# Designing a minibinder against HypA

The target is HypA from an unclassified Alkalinema, a protein that helps incorporate nickel into hydrogenase. The site comprises a helix near its N-terminus and a stretch of β-strand near its C-terminus, with the adjoining loops.

Target sequence: MHEASLLKNLIETIHAIVMEQQGIRATSIKVQIGALSHLTPEHFRSHFHQAAQGTVAENARLEITALDNIKDPLAQEILLESVEVEMVNDA

Starting binder, 81 residues: QPENPPFGFVATVTFAEPTVRVSIDGGVTRVKLDLNVIRIRRRATEEEEEESRRRLRRLLRRIRREVRRRLRELRRRRRRQ

A model of the two together, with the target as the first chain:
């Protein structure tokens, strides 16, 4: 259940990034998942795919790095590392 | 430069500088934003969430200025070609 809230926040953040740049969509996204987030990369990818449907992130390539250090202060977080945005072409 | 936030990461963005790369590939313009790390919190108070959104918007406006500068330069180079 906690993963749904984190994914919603992640998608909203990506949306804000794309909108601020006045872009069309996110084409590539890189995230880090904390060791205590209770998510495997495969589990995260499946939930991300579901949450991203109908959004600017729907068809984005997703790169996932799982952090191993349970003592890291970010171990319970999802960390957005990078976003690639497709821009509106000038005619 | 801004100082580190006090004791632990409460804010969504550290003060490391994000990088911006602009490219055109097959007529499609892409902007890669390396954000260093933006923290996506599990649950926050309304005050914490609003402060986080304000900080993110300020960062993204700074990034937008840099993106616009690089896009103008890229378009100028293409017209000269």
């Amino acid at each position: 259940m906690h993963e749904a809230s984190l994914l919603k926040n992640l998608i909203e953040t990506i949306h804000a990034i794309v909108m601020e740049q006045q872009g069309i969509r996110a084409t590539s996204i890189k995230v880090q998942i904390g060791a205590l987030s209770h998510l495997t990369p495969e589990h995260f990818r499946s939930h991300f795919h579901q949450a991203a449907q109908g959004t600017v992130a729907e068809n984005a390539r997703l790169e996932i790095t799982a952090l191993d250090n349970i003592k890291d202060p970010l171990a319970q977080e999802i960390l957005l590392e990078s976003v690639e945005v497709e821009m509106v072409n000038d005619a | 430069q801004p100082e580190n936030p006090p004791f632990g990461f409460v804010a969504t963005v550290t003060f490391a500088e994000p990088t911006v790369r602009v490219s055109i590939d097959g007529g499609v313009t892409r902007v890669k934003l390396d954000l260093n790390v933006i923290r996506i919190r599990r649950r926050a108070t309304e005050e914490e969430e609003e402060e986080s959104r304000r900080r993110l918007r300020r960062l993204l406006r700074r990034i937008r200025r840099e993106v616009r500068r690089r896009l103008r330069e890229l378009r100028r180079r293409r017209r000269r070609q």

Every structure and change in binding described here was predicted by computation, and none was observed experimentally. Each design was made from, and compared with, the best one so far, called the template. Edited residues always belong to the binder.

At the start, the binder's third and fourth strands formed backbone hydrogen bonds along the target from Ile78 to Met87, while its helix lay against the target's Ala16, Ile17 and Glu20.

## The paired strands and their connecting loop

Val31→Ala/Leu35→Phe came out far ahead in the prediction and became the template. In the loop between the pairing strands, Leu35 had rested against the target's Leu80. Phe35 spread across Ile17, Glu81, Ser82 and Val83 and kept the backbone bond to Glu81, although the binder's Asn36 lost its own. Ala31 retained valine's contacts with target Val85 and Met87. A ring bridging the target's helix and strand is the likelier source of the gain, but the edits were not tested separately.

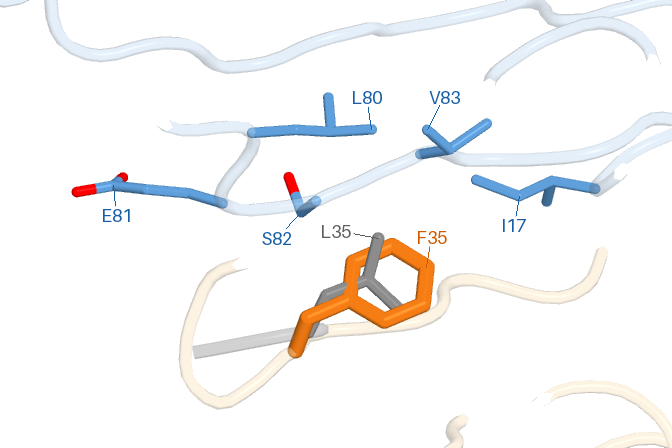
Leu35→Phe near target Ile17, Leu80 and Val83, with the old side chain gray, the new one orange and target residues blue. The close-ups each come from a single predicted structure, whose polar contacts are dashed; the text counts only contacts that most of the models share.

Ile40→Leu/Arg42→Pro ranked far lower. On the fourth strand, Ile40 had met the target's Asn9, Leu10, Thr13 and Ile78. Leucine kept Leu10 and Ile78 and reached Leu6, but let go of Asn9 and Thr13. Pro42 gave up arginine's contact with Leu6, and the binder's Arg41 lost a hydrogen bond to Asn9. Both edits could have weakened the strand, since proline lacks a backbone NH and leucine favors strands less than isoleucine does.

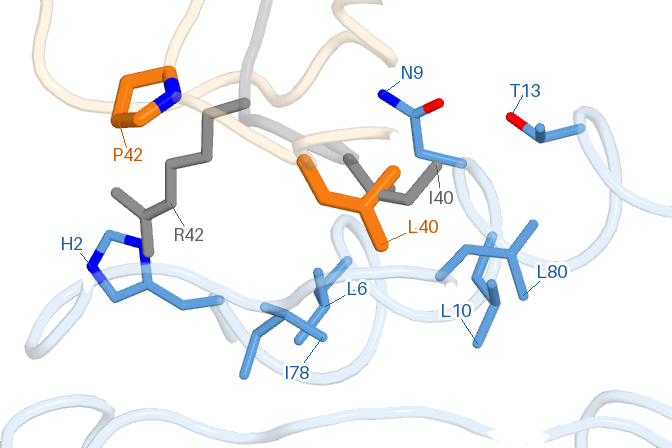
Ile40→Leu/Arg42→Pro, with target Leu6, Asn9, Leu10, Thr13 and Ile78.

## Along the target helix

With Ala11→Ile/Arg57→Leu, the design fell behind in the prediction. Neither position, on the binder's first strand and helix respectively, had made steady contact. Ile11 only grazed target Asn9 and Thr13, and Leu57 only brushed Glu20. Meanwhile the binder's Arg41 and Arg42 lost their hold on Asn9 and Leu6, so the added hydrophobic bulk apparently cost more than it supplied.

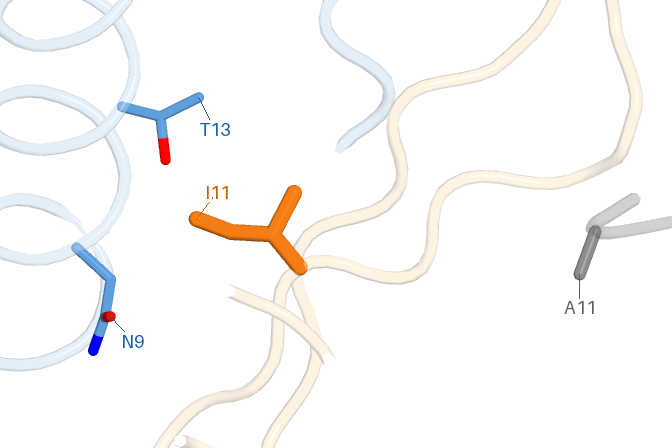
Ala11→Ile near target Asn9 and Thr13, with the old binder superimposed on the new pose.

Ala31→Val/Ile40→Leu ranked much lower. The restored valine made the same contacts as alanine, while Leu40 again lost target Asn9 and Thr13. Elsewhere, the binder's Phe35 slipped off Glu81 and Ser82, and its Gly27 lost a hydrogen bond to Asn89. The contacts pointed more to position 40, without clearing valine.

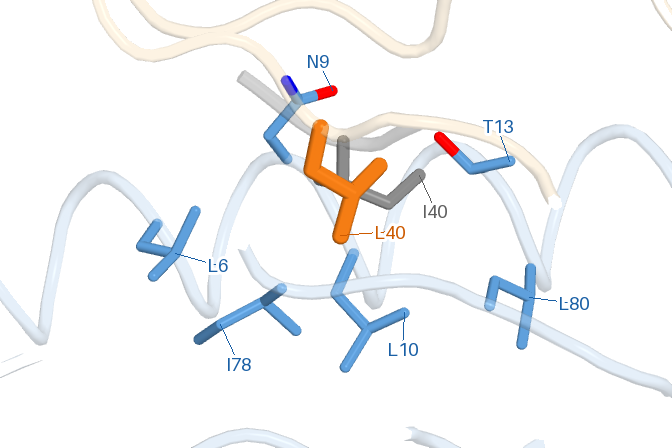
Ile40→Leu among target Asn9, Leu10, Thr13 and Ile78.

## The fourth strand and the binder helix

The prediction put Ile38→Gln/Arg75→Ile far behind. Gln38 preserved both the backbone bond and the side-chain contact with target Leu80, but placed a polar amide against a hydrophobic partner. Near the end of the binder helix, Ile75 could not replace arginine's salt bridge to target Asp90. The binder's Phe35 also lost some of its packing, and either edit might have caused the decline.

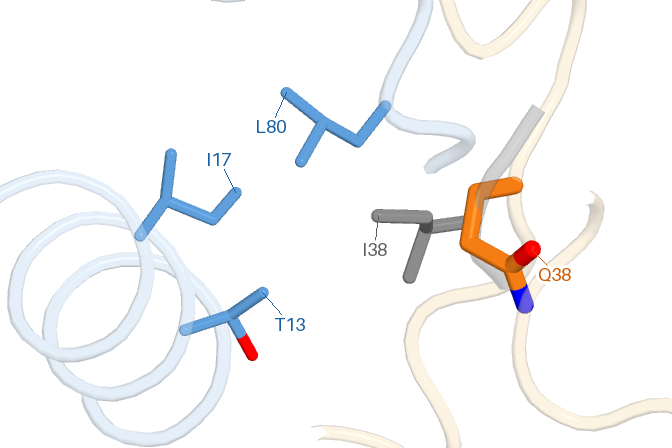
Ile38→Gln, with target Thr13, Ile17 and Leu80.

Thr19→Ile/Ile40→Leu also ranked far lower. Position 19, on the second strand, stayed clear of the target. Leu40 once more missed target Asn9 and Thr13, and the binder's Arg41 and Arg42 lost contacts with the same helix. Large losses with different partner edits suggested that isoleucine's β-branched shape mattered here, beyond its hydrophobicity.

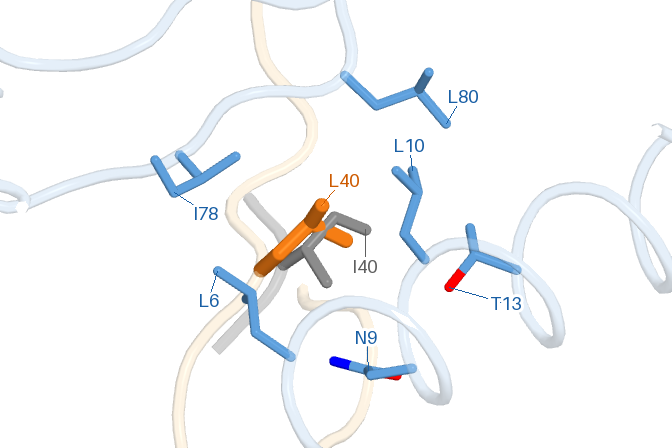
Ile40→Leu, shown with target Leu6, Asn9, Leu10, Thr13 and Ile78.

Phe35→Leu/Leu60→Tyr came out far behind in the prediction. Leu35 kept the backbone bond to target Glu81 and touched Val83, but no longer reached Ile17 or Ser82. On the binder helix, Tyr60 covered Ala16, Ile17 and Glu20 as leucine had, while losing the backbone hydrogen bond to Gln21. The result fitted a role for the ring at 35, though tyrosine may have contributed.

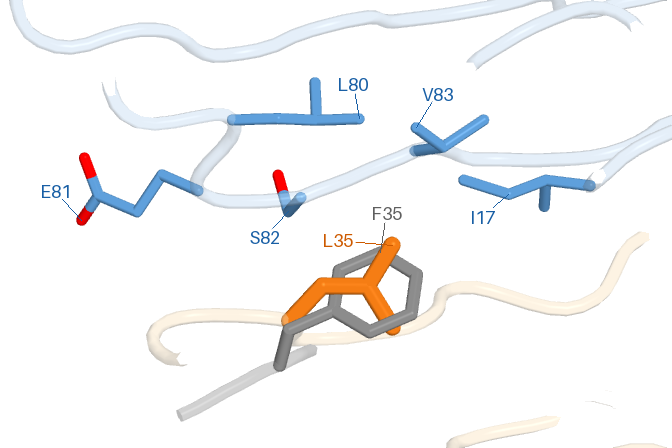
Phe35→Leu, with target Ile17, Glu81, Ser82 and Val83.

A lower rank followed Asp34→Leu/Arg75→Glu. On the third strand, leucine, like aspartate, only skimmed target Glu81 and Ser82. Glu75 lost the salt bridge to Asp90, and a negative charge would be a poor partner for that acidic residue.

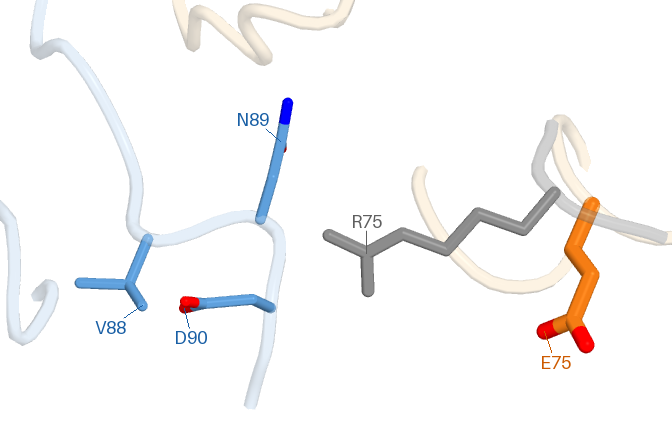
Arg75→Glu near target Val88, Asn89 and Asp90.

Asp34→Glu/Leu60→Phe finished about level in the prediction, and the template was kept. The longer Glu34 settled against target Ser82, and the binder's Phe35 added Leu80. Phe60 reproduced leucine's contacts, including the bond to Gln21. An aromatic ring therefore seemed tolerable at 60, with no evident benefit.

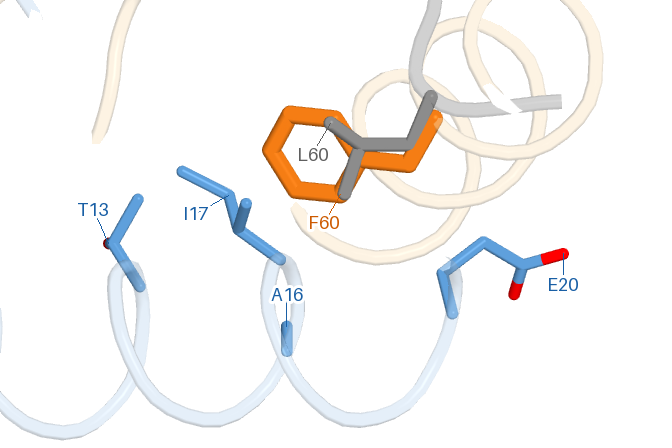
Leu60→Phe, with target Thr13, Ala16, Ile17 and Glu20.

## The third strand near target Gln21

Leu33→Tyr/Arg42→Met ranked far lower. Leu33 had contributed a backbone bond to target Val83. Tyrosine kept it, pressed against Gln21 and Val85, and hydrogen-bonded to Gln21, while Met42 still touched Leu6. The binder's Arg53 gained a salt bridge to Glu12, but its Arg75 lost the one to Asp90, and its Phe35 and Leu60 lost some packing. The large ring may have pushed the interface out of its former fit.

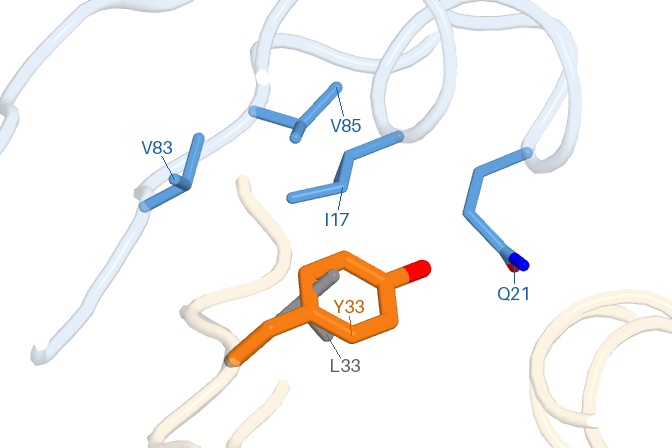
Leu33→Tyr among target Ile17, Gln21, Val83 and Val85.

Leu33→Arg/Ile38→Val fell far behind in the prediction. The original residues had made backbone bonds to target Val83 and Leu80, but the new complex could not be placed reliably, so its contacts offered no explanation. Burying a charge beside the target's valines was one possible cost.

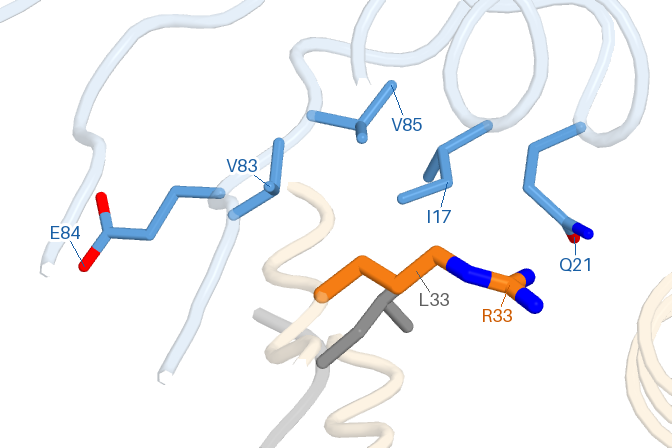
Leu33→Arg, with target Ile17, Gln21, Val83 and Val85.

For Ala31→Trp/Arg75→His, the rank was again much lower. Trp31 kept alanine's contacts with target Val85 and Met87 and extended to Gln21, while His75 lost the link to Asp90. At the other end of the pairing, the binder's Arg39 left Leu79. Crowding by the indole, loss of the salt bridge, or both could have been responsible.

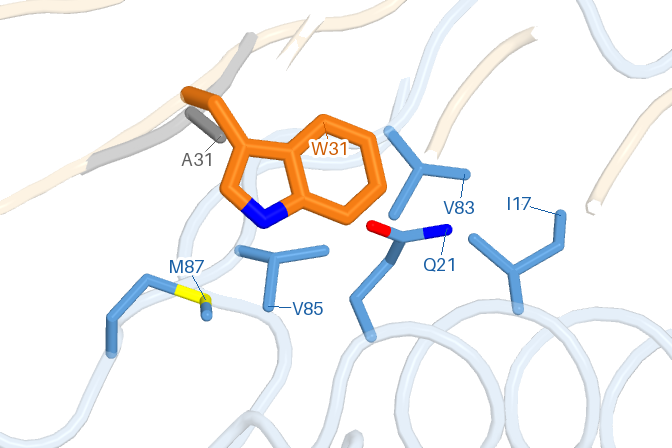
Ala31→Trp near target Gln21, Val85 and Met87.

## The binder's loops and first strand

Phe15→Pro/Arg43→Ala came out ahead in the prediction and was carried forward as the template. Both positions lay in loops. Position 15 made no steady contact before or after, and Ala43 dropped arginine's faint touch on target Asn9. The binder's Val10 now nestled against Ser5, Leu6 and Asn9, although Ala31 lost Met87, Ile40 lost Thr13 and Arg41 lost its bond to Asn9. The benefit was probably indirect, perhaps from altered loops seating the first strand against the target helix.

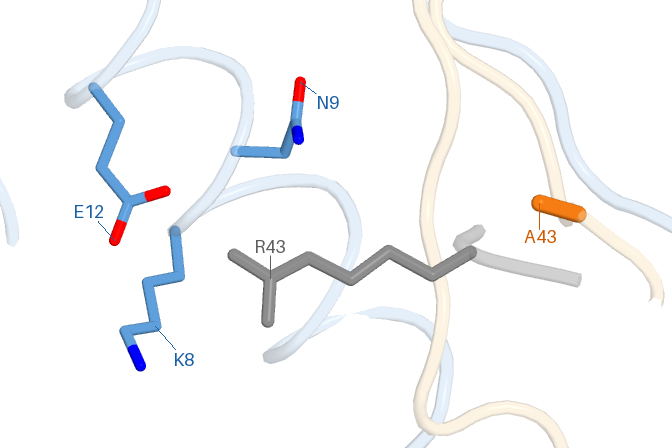
Arg43→Ala near target Lys8, Asn9 and Glu12.

## The groove between target helix and strand

Ile38→Phe/Ile40→Ser ranked far lower. Phe38 touched target Thr13 as well as Leu80, but lost its backbone bond. Small, polar Ser40 gave up isoleucine's packing against Leu6, Asn9, Leu10 and Ile78, along with the backbone bond to Ile78. The binder's Val10 also left the helix, so this end of the interface appeared to have loosened.

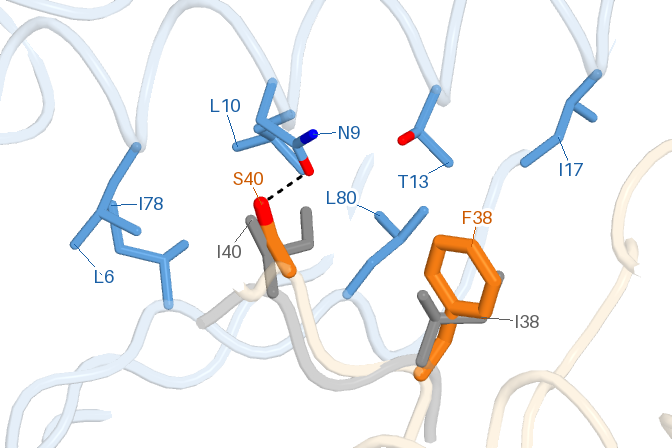
Ile38→Phe/Ile40→Ser, with target Leu6, Leu10, Thr13, Ile78 and Leu80.

Leu33→Met/Phe35→Tyr landed behind in the prediction. Met33 added contacts with target Ile17, Gln21 and Val85. Tyr35 held Ile17, Val83 and the backbone bond, but lost packing against Leu80, Glu81 and Ser82, and the binder's Val10 again left the helix. The hydroxyl may have displaced the ring, or methionine may have shifted the strand.

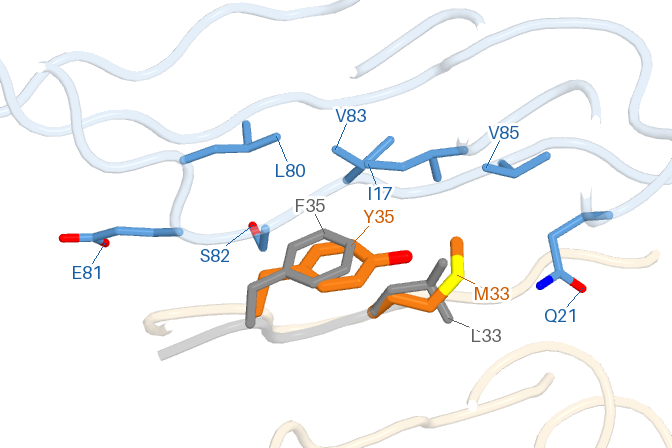
Leu33→Met/Phe35→Tyr among target Ile17, Gln21, Leu80, Val83 and Val85.

Phe7→His/Ala31→Arg ranked far lower. In the N-terminal loop, His7 lost only a glancing contact with target Ser5. Arg31 kept the backbone bond to Val85, touched Met87 and hydrogen-bonded to Gln21, while the binder's Val10 lost Leu6. These contacts did not readily explain so large a drop, though a long, charged side chain may have fitted poorly where alanine sat.

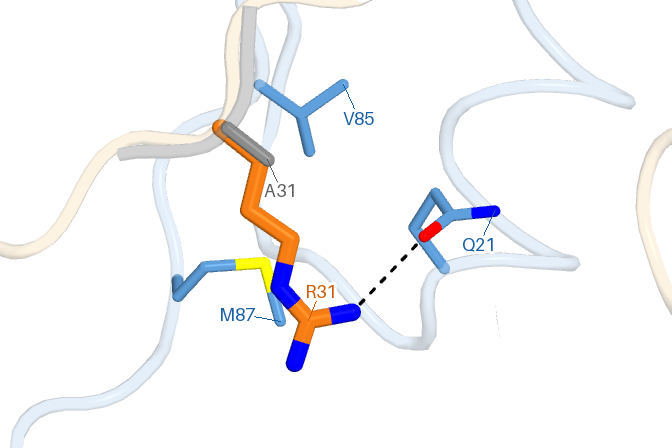
Ala31→Arg, with target Gln21, Val85 and Met87.

## What the predictions favor at this site

The best design carried Phe15→Pro/Val31→Ala/Leu35→Phe/Arg43→Ala. It ranked far higher than the starting binder, with a confidently predicted interface.

Final sequence: QPENPPFGFVATVTPAEPTVRVSIDGGVTRAKLDFNVIRIRRAATEEEEEESRRRLRRLLRRIRREVRRRLRELRRRRRRQ

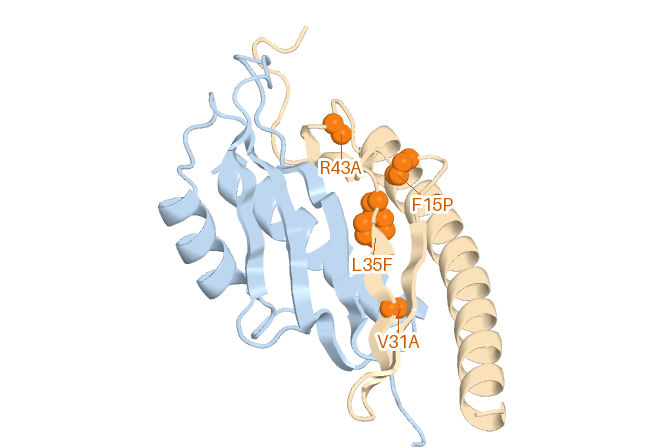
The final complex, with the target pale blue, the binder pale orange and side chains changed from the start as orange spheres.

The predictions favor intact backbone pairing from binder positions 29, 31, 33, 35, 38 and 40 to target Met87, Val85, Val83, Glu81, Leu80 and Ile78. On that frame, they favor phenylalanine at 35, spanning target Ile17 and the strand, and β-branched, hydrophobic isoleucine at 38 and 40. Binder Val10 covers the start of the target helix, and leucine or phenylalanine at 60 covers Ala16, Ile17 and Glu20.

Binder arginines at 39, 53 and 64 complement target Glu77, Glu12 and Glu20, though they were never edited. Arg75 is a cautious keep: every design replacing it ranked lower, yet its bridge to Asp90 was not among the final contacts.

Since edits came in pairs, preferences at single positions remain inferences. The predictions favor a small residue at 31 and leucine at 33, where larger side chains could reach target Gln21 but always accompanied a lower rank. They also argue against leucine or serine at 40, glutamine or phenylalanine at 38, and leucine or tyrosine at 35.